User: How can a small protein grip a patch of greasy side chains bordered by charged ones? The target is a bacterial SCP2 sterol-binding domain-containing protein, and the design is a 64-residue minibinder.

Target: MEPEVFTAPWAEAWCAELNASAAYREAAARWEGALVLVMQADPAMGIADPRSLYLDLHHGECRLARPATTDDTGAAPFVLEATPAVWKRVLEGRLDPLLGLMTGKVRLSRGSLAKLTPQVQAAKELVRSAARLATTFPPGWQT

Starting binder: DEEEEEEEGDNENDTAEQLIRKMFRNFRRQVRRGLLTPDEQRIYFRAIIAKARELIREARAAAQ

The predicted pose of the binder on its target:
Amino acid sequence: MEPEVFTAPWAEAWCAELNASAAYREAAARWEGALVLVMQADPAMGIADPRSLYLDLHHGECRLARPATTDDTGAAPFVLEATPAVWKRVLEGRLDPLLGLMTGKVRLSRGSLAKLTPQVQAAKELVRSAARLATTFPPGWQT
Amino acid sequence: DEEEEEEEGDNENDTAEQLIRKMFRNFRRQVRRGLLTPDEQRIYFRAIIAKARELIREARAAAQ
Repeated sequence: MEPEVFTAPWAEAWCAELNASAAYREAAARWEGALVLVMQADPAMGIADPRSLYLDLHHGECRLARPATTDDTGAAPFVLEATPAVWKRVLEGRLDPLLGLMTGKVRLSRGSLAKLTPQVQAAKELVRSAARLATTFPPGWQT
Repeated sequence: DEEEEEEEGDNENDTAEQLIRKMFRNFRRQVRRGLLTPDEQRIYFRAIIAKARELIREARAAAQ
């Protein structure tokens, strides 16, 4: 049974995939900072309510991943927000996540872009790990 | 199609020049809002230049 995108089982699978990736471990070896990723609601794409994930990323490891609580969002050093359409393009490899941040397509509501933009290889492996997941997408996702 | 029309071109169809303009526009907005220290401005600006070079290089390769 394939987990649906941006749900708790999906986040757990992503965390496991990152921990299995030697490329991610190497690229992110010096990284410290949890991320909250917010998918905004878009009922036309089958996302009735916002979905938020908390990823505890530390020195090339994912220590845990889960739906973000309000406390997680308030405390995480980095909060990234985008529409489902933007996240879809990122997951499909059609939008570089750092380019998304630098053009404003992905909104950084907490944190410094100066800390994120040098992380070229780590960002690539983060997305590639997610793209390898067996994923169920809601009706309307392909719009 | 409404609010995304200013961002229309969805980056997927944007030329390298259009993407570079969007990066600098976003950078200027953050500077105006006081969101970046001088050190952060330098780091971010260097990242924009590096990405711009990559976009131009990719556009030239695609045209060859």

Expert: It has to cover the nonpolar surface without stranding polar groups away from water or a partner. This binder brings an acidic loop and two helices to the task. None of these binders has been made or assayed, so all structures and binding effects are predictions.

User: What does E4M do?

Expert: E4M leaves predicted binding about the same. Neither glutamate nor methionine at this loop position keeps a lasting contact with the target, and the starting design stays.

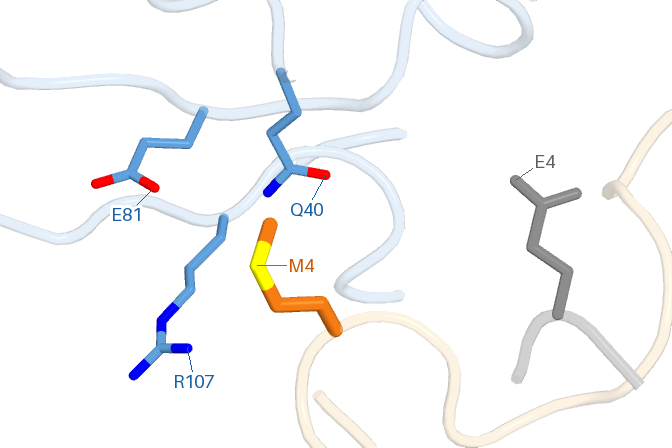
E4M, with the old binder overlaid on the new pose, shows the old side chain in gray, the new in orange, and target Q40, E81 and R107 in blue. In every panel, a dashed line is a polar contact in that particular model; only those that persist from model to model count as bonds in the text.

User: And E12Y/M23D?

Expert: This mutant is far inferior by the score. Originally, loop residue E12 forms a salt bridge with target R94, and M23 in the first helix lies against target L99 and M102. The mutant cannot be placed reliably. A charge facing nonpolar side chains is a plausible cause, but the two substitutions are not separated.

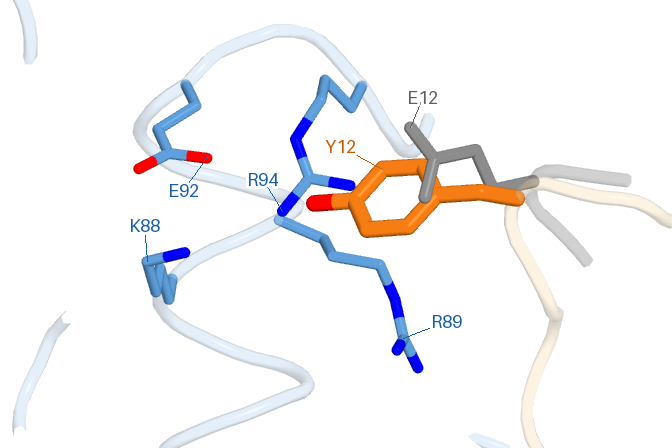
E12Y is overlaid on the earlier pose, with target K88, R89, E92 and R94.

User: What about I43P?

Expert: I43P is predicted to weaken binding. Isoleucine in the second helix rests on target A114, which proline only grazes. Proline also lacks the backbone hydrogen that a helix uses, so it may disturb the fold.

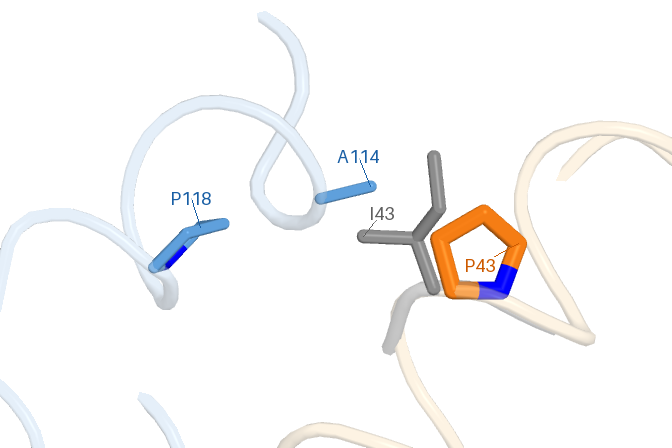
I43P is shown with target A114 and P118.

User: How does I48V fare?

Expert: I48V is superior by the score and becomes the best design so far. Both side chains at this second-helix position merely brush target M102. Binder N26 now leans on that methionine while binder Y44 leaves it, so the smaller valine may let the helices settle differently.

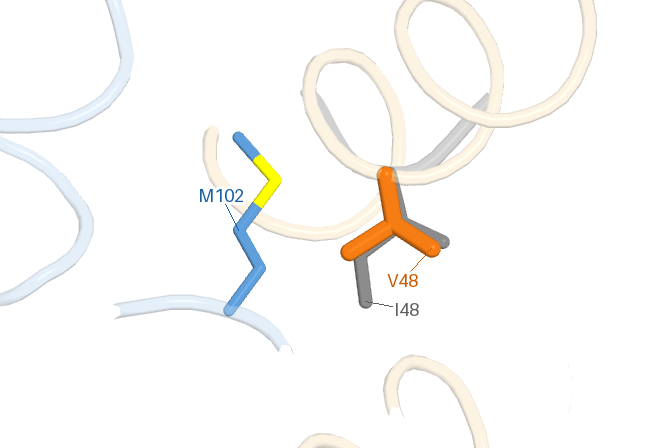
I48V appears beside target M102.

User: What happens with N26R/I43L?

Expert: The pair is predicted to weaken binding greatly. N26 in the first helix hydrogen-bonds to the backbone of target L101 and M102, whereas arginine only lies against target T103 and G104. Leucine trades isoleucine's packing on target A114 for faint contact with A114 and T117. The lost hydrogen bonds may matter, but either substitution could contribute.

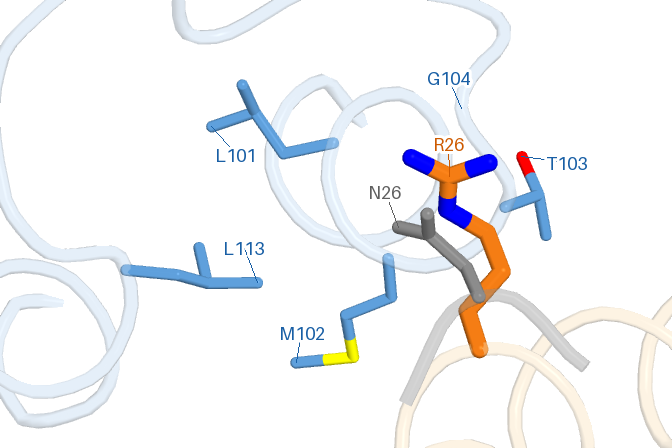
N26R is drawn with target L101, M102, T103, G104 and L113.

User: And M23A?

Expert: By the score, M23A is inferior. Methionine spans target L99, M102 and T103, while alanine reaches only M102. Binder V48 gains contact with target M102, apparently too little to replace a long, flexible nonpolar chain.

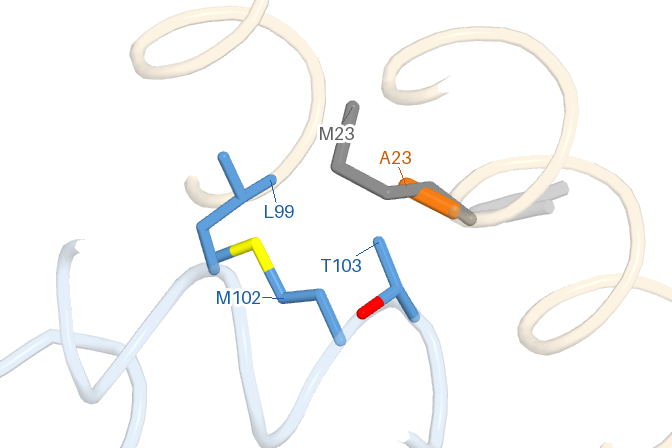
M23A is shown with target L99, M102 and T103.

User: What does D10F do in the loop?

Expert: D10F is predicted to weaken binding. Aspartate's salt bridge to target R89 gives way to a ring resting on target V86 and R89. Binder I43 and Y44 also gain contact with target P118 and M102, respectively, which suggests that the charge pair is worth more than the added packing.

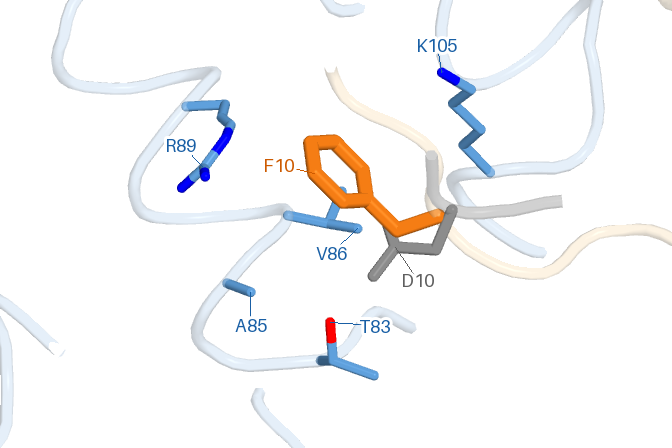
D10F appears with target T83, A85, V86, R89 and K105.

User: How about E8D?

Expert: E8D is about level by the score and is not kept. The loop side chain shortens but retains its charge, and neither version holds on to the target.

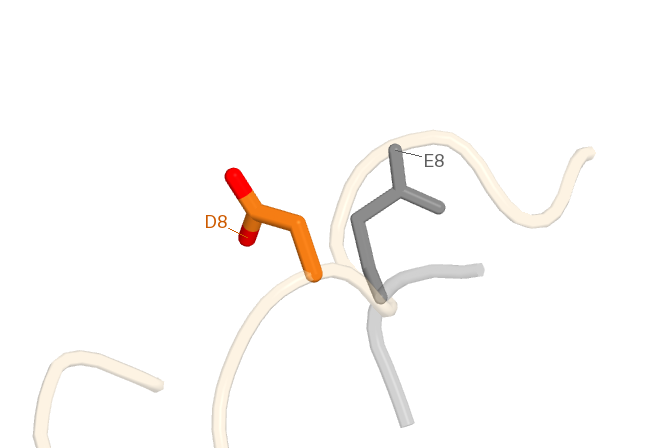
E8D is shown with no target residue near enough to draw.

User: What comes of K22W/I43M?

Expert: This mutant is far inferior by the score. K22 in the first helix touches target T103 and sits near the like charge of target K105. Tryptophan packs against both, while methionine at binder position 43 meets target P118 instead of A114. Binder V48 gains target M102, and binder E12 loses target R89. Removing a repulsion ought to help, so these contacts do not readily explain so large a drop.

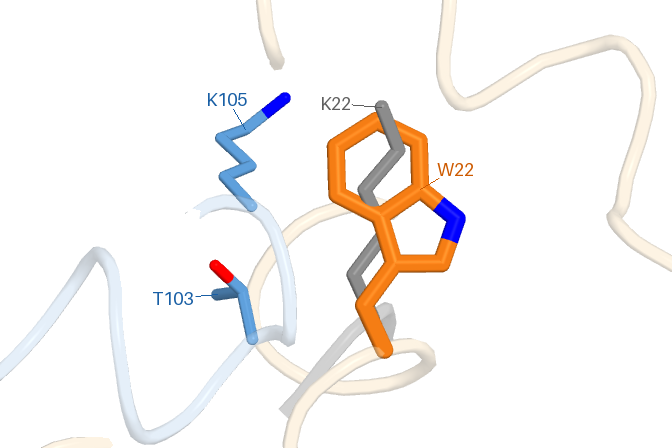
K22W is drawn beside target T103 and K105.

User: And E12P?

Expert: E12P is predicted to strengthen binding and joins I48V in the best design so far. Proline gives up the salt bridge to target R94 but stays against target R89. Binder D10 gains a salt bridge to target K105, and binder Y44 replaces N26 in packing on target M102. Proline restricts the backbone and may hold the loop in a useful shape.

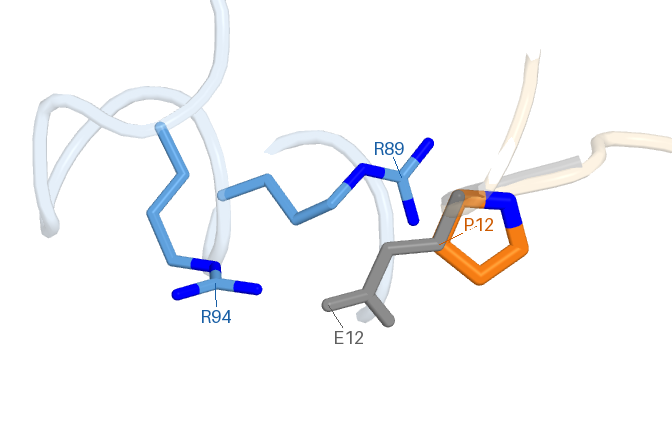
E12P appears with target R89 and R94.

User: What about M23P?

Expert: M23P is predicted to weaken binding sharply. Methionine covers target L99, M102 and T103, but with proline no dependable binding arrangement emerges. It probably both removes that cover and distorts the first helix.

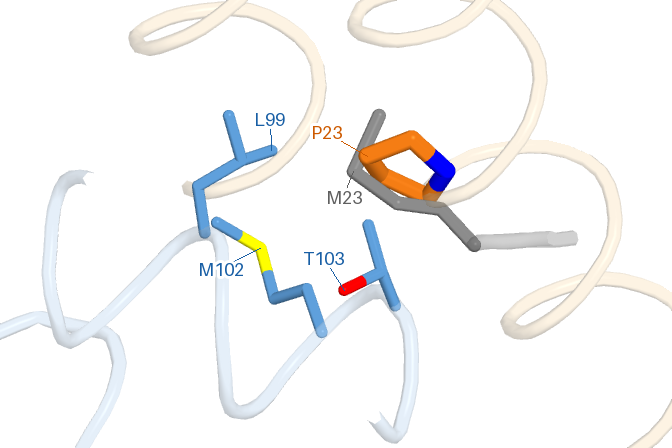
M23P is shown with target L99, M102 and T103.

User: How does E40T compare?

Expert: E40T is inferior by the score. Both residues touch target A114 from the second helix, so the contacts give no clear reason. In the starting design, glutamate hydrogen-bonds to target S112, which the shorter threonine may be unable to reach.

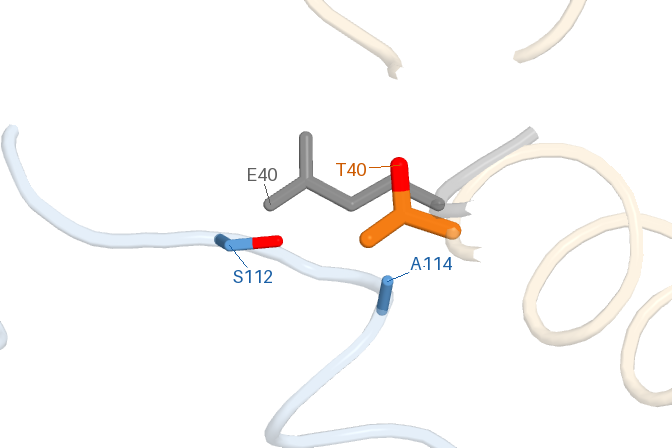
E40T is drawn with target S112 and A114.

User: What does E8D do with P12 in place?

Expert: Predicted binding is again essentially unchanged. Neither acid finds a steady partner on the target, and the best design so far stands.

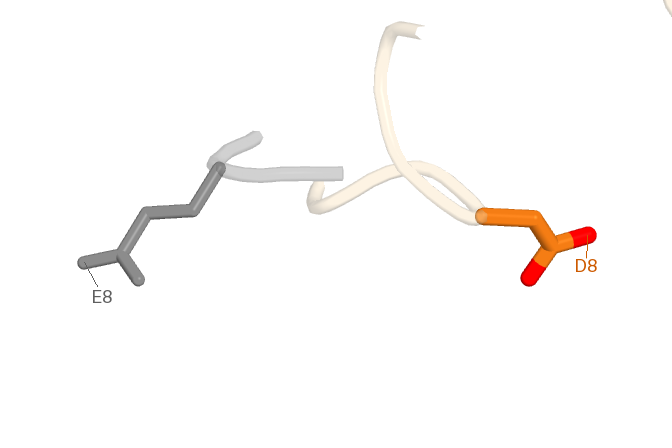
E8D is shown with the old binder overlaid on the new pose and no target residue in drawing range.

User: And I43E?

Expert: I43E is predicted to weaken binding. Isoleucine sits against target A114 and P118, which glutamate hardly reaches. Packing on target M102 also passes from binder Y44 to N26 and V48. A carboxylate seems a poor match for the nonpolar surface of alanine and proline.

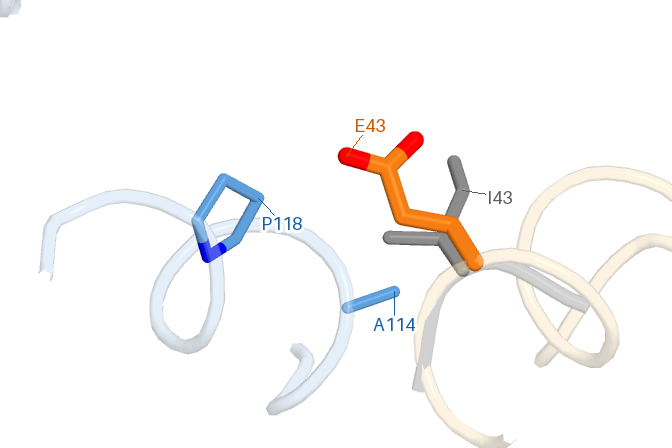
I43E appears beside target A114 and P118.

User: What happens with E8D/Y44V?

Expert: The mutant is superior by the score, and both substitutions enter the best design so far. In the second helix, tyrosine contacts target M102 and L113, whereas valine contacts L113 and A114. Binder N26 regains its packing on target M102, and position 8 still has no steady partner. Since E8D alone is neutral, Y44V probably brings the gain, perhaps because a compact side chain fits more closely.

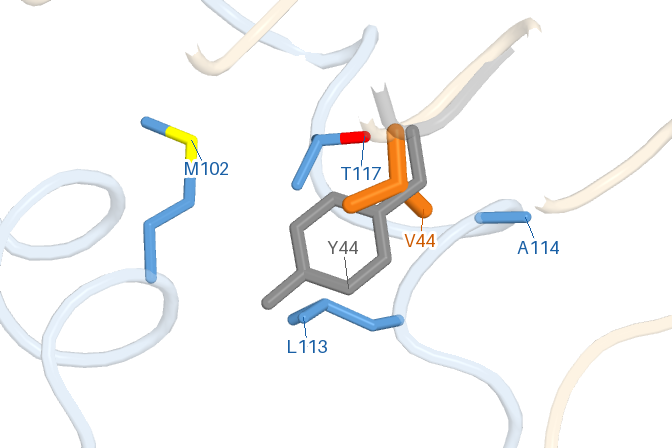
Y44V is drawn with target M102, L113, A114 and T117.

User: How about Q30F?

Expert: Q30F makes little difference to the score and is not carried forward. Either side chain rests on target L113 from the first helix. Binder E40 loses its hydrogen bond to target S112, which may offset any benefit from the ring.

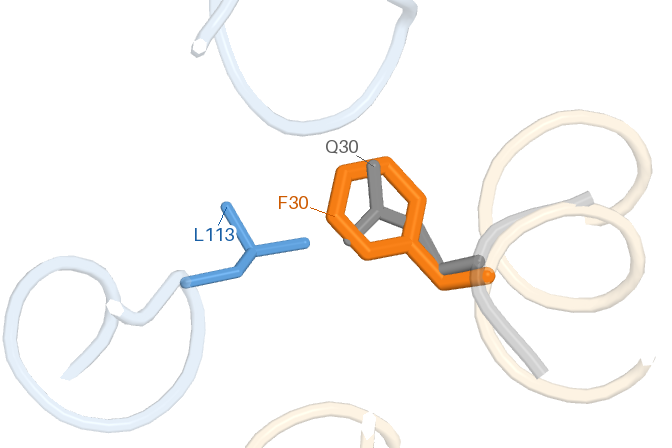
Q30F is shown beside target L113.

User: And N11E?

Expert: N11E leaves predicted binding much as it is, so asparagine stays. Both loop residues make a backbone hydrogen bond with target K105, which presumably depends little on the side chain.

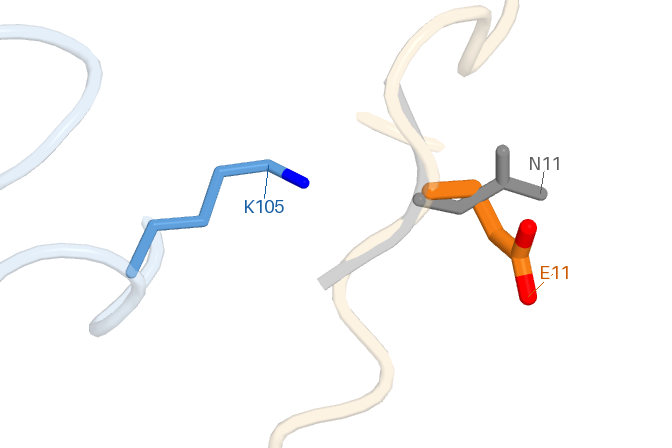
N11E appears with target K105.

User: What does K22Y/N26Y do?

Expert: It is predicted to weaken binding severely, and the binder shifts on the target. Position 22 moves from target T103 to V120. Position 26 exchanges its hydrogen bonds to the backbone of target L101 and M102 for bonding and packing with target D96. Binder D10, N11 and P12 lose contacts with target V86, K105 and R89, respectively. The rings may not fit the earlier arrangement, though neither can be blamed alone.

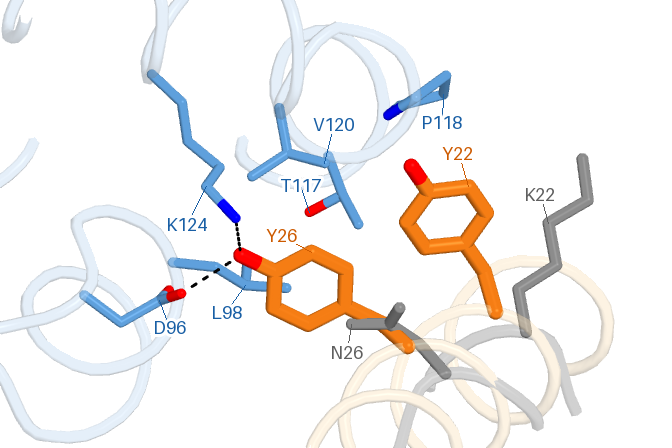
K22Y/N26Y, with the old binder overlaid on the new pose, is drawn with target D96, L98, T117, P118, V120 and K124.

User: What about M23F/V44F?

Expert: By the score, this mutant is far inferior. Beforehand, M23 covers target L99, M102 and T103, and V44 meets target L113 and A114. With two phenylalanines, the binder's placement becomes uncertain. Both are nonpolar, so size or shape is the likelier problem, at either position or both.

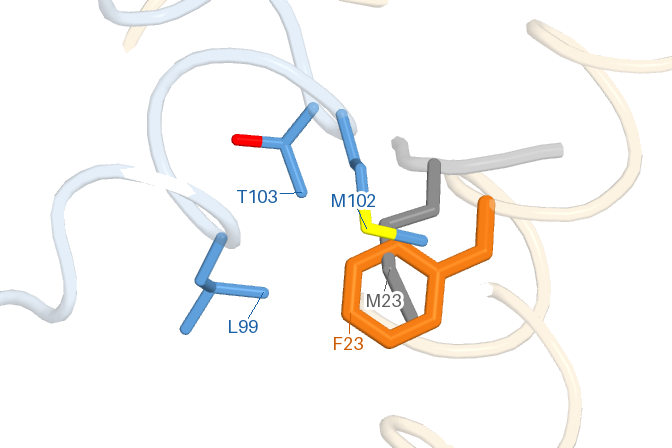
M23F is shown with target L99, M102 and T103.

User: Which design is best overall?

Expert: The one carrying E8D/E12P/Y44V/I48V, which is far superior to the start by the score and has a confidently predicted interface.

Its sequence is: DEEEEEEDGDNPNDTAEQLIRKMFRNFRRQVRRGLLTPDEQRIVFRAVIAKARELIREARAAAQ

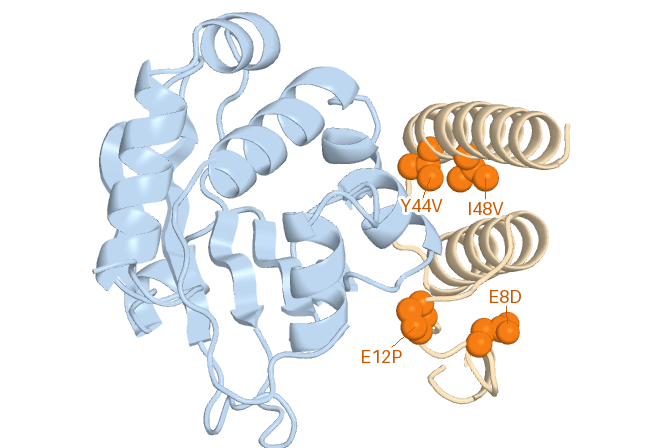
The whole complex shows the target in pale blue and the binder in pale orange, with side chains changed from the start as orange spheres.

User: What does this target want from a binder?

Expert: In the first helix, the predictions favor flexible, nonpolar M23 over target L99, M102 and T103. Beside it, the small amide of N26 bonds to the target backbone, although N26 and its neighbor K22 are replaced only in double mutants.

In the second helix, they favor branched nonpolar residues: I43 against target A114 and P118, V44 against target L113 and A114, and valine at 48. Binder E40 is preferred to threonine and bonds to target S112. Binder A47, K51 and L55 meet target T117, D96 and L99, respectively, but are never varied.

In the loop, they favor acidic D10 pairing with target R89 and K105, and proline at 12. Binder positions 4, 8, 11 and 30 tolerate the substitutions tried.

The things to avoid are proline at binder positions 23 and 43, a shortened side chain at 23, an acid at 43, and a ring in place of D10. Less certainly, the double mutants warn against an acid at 23 and bulky replacements at 22, 23, 26 and 44.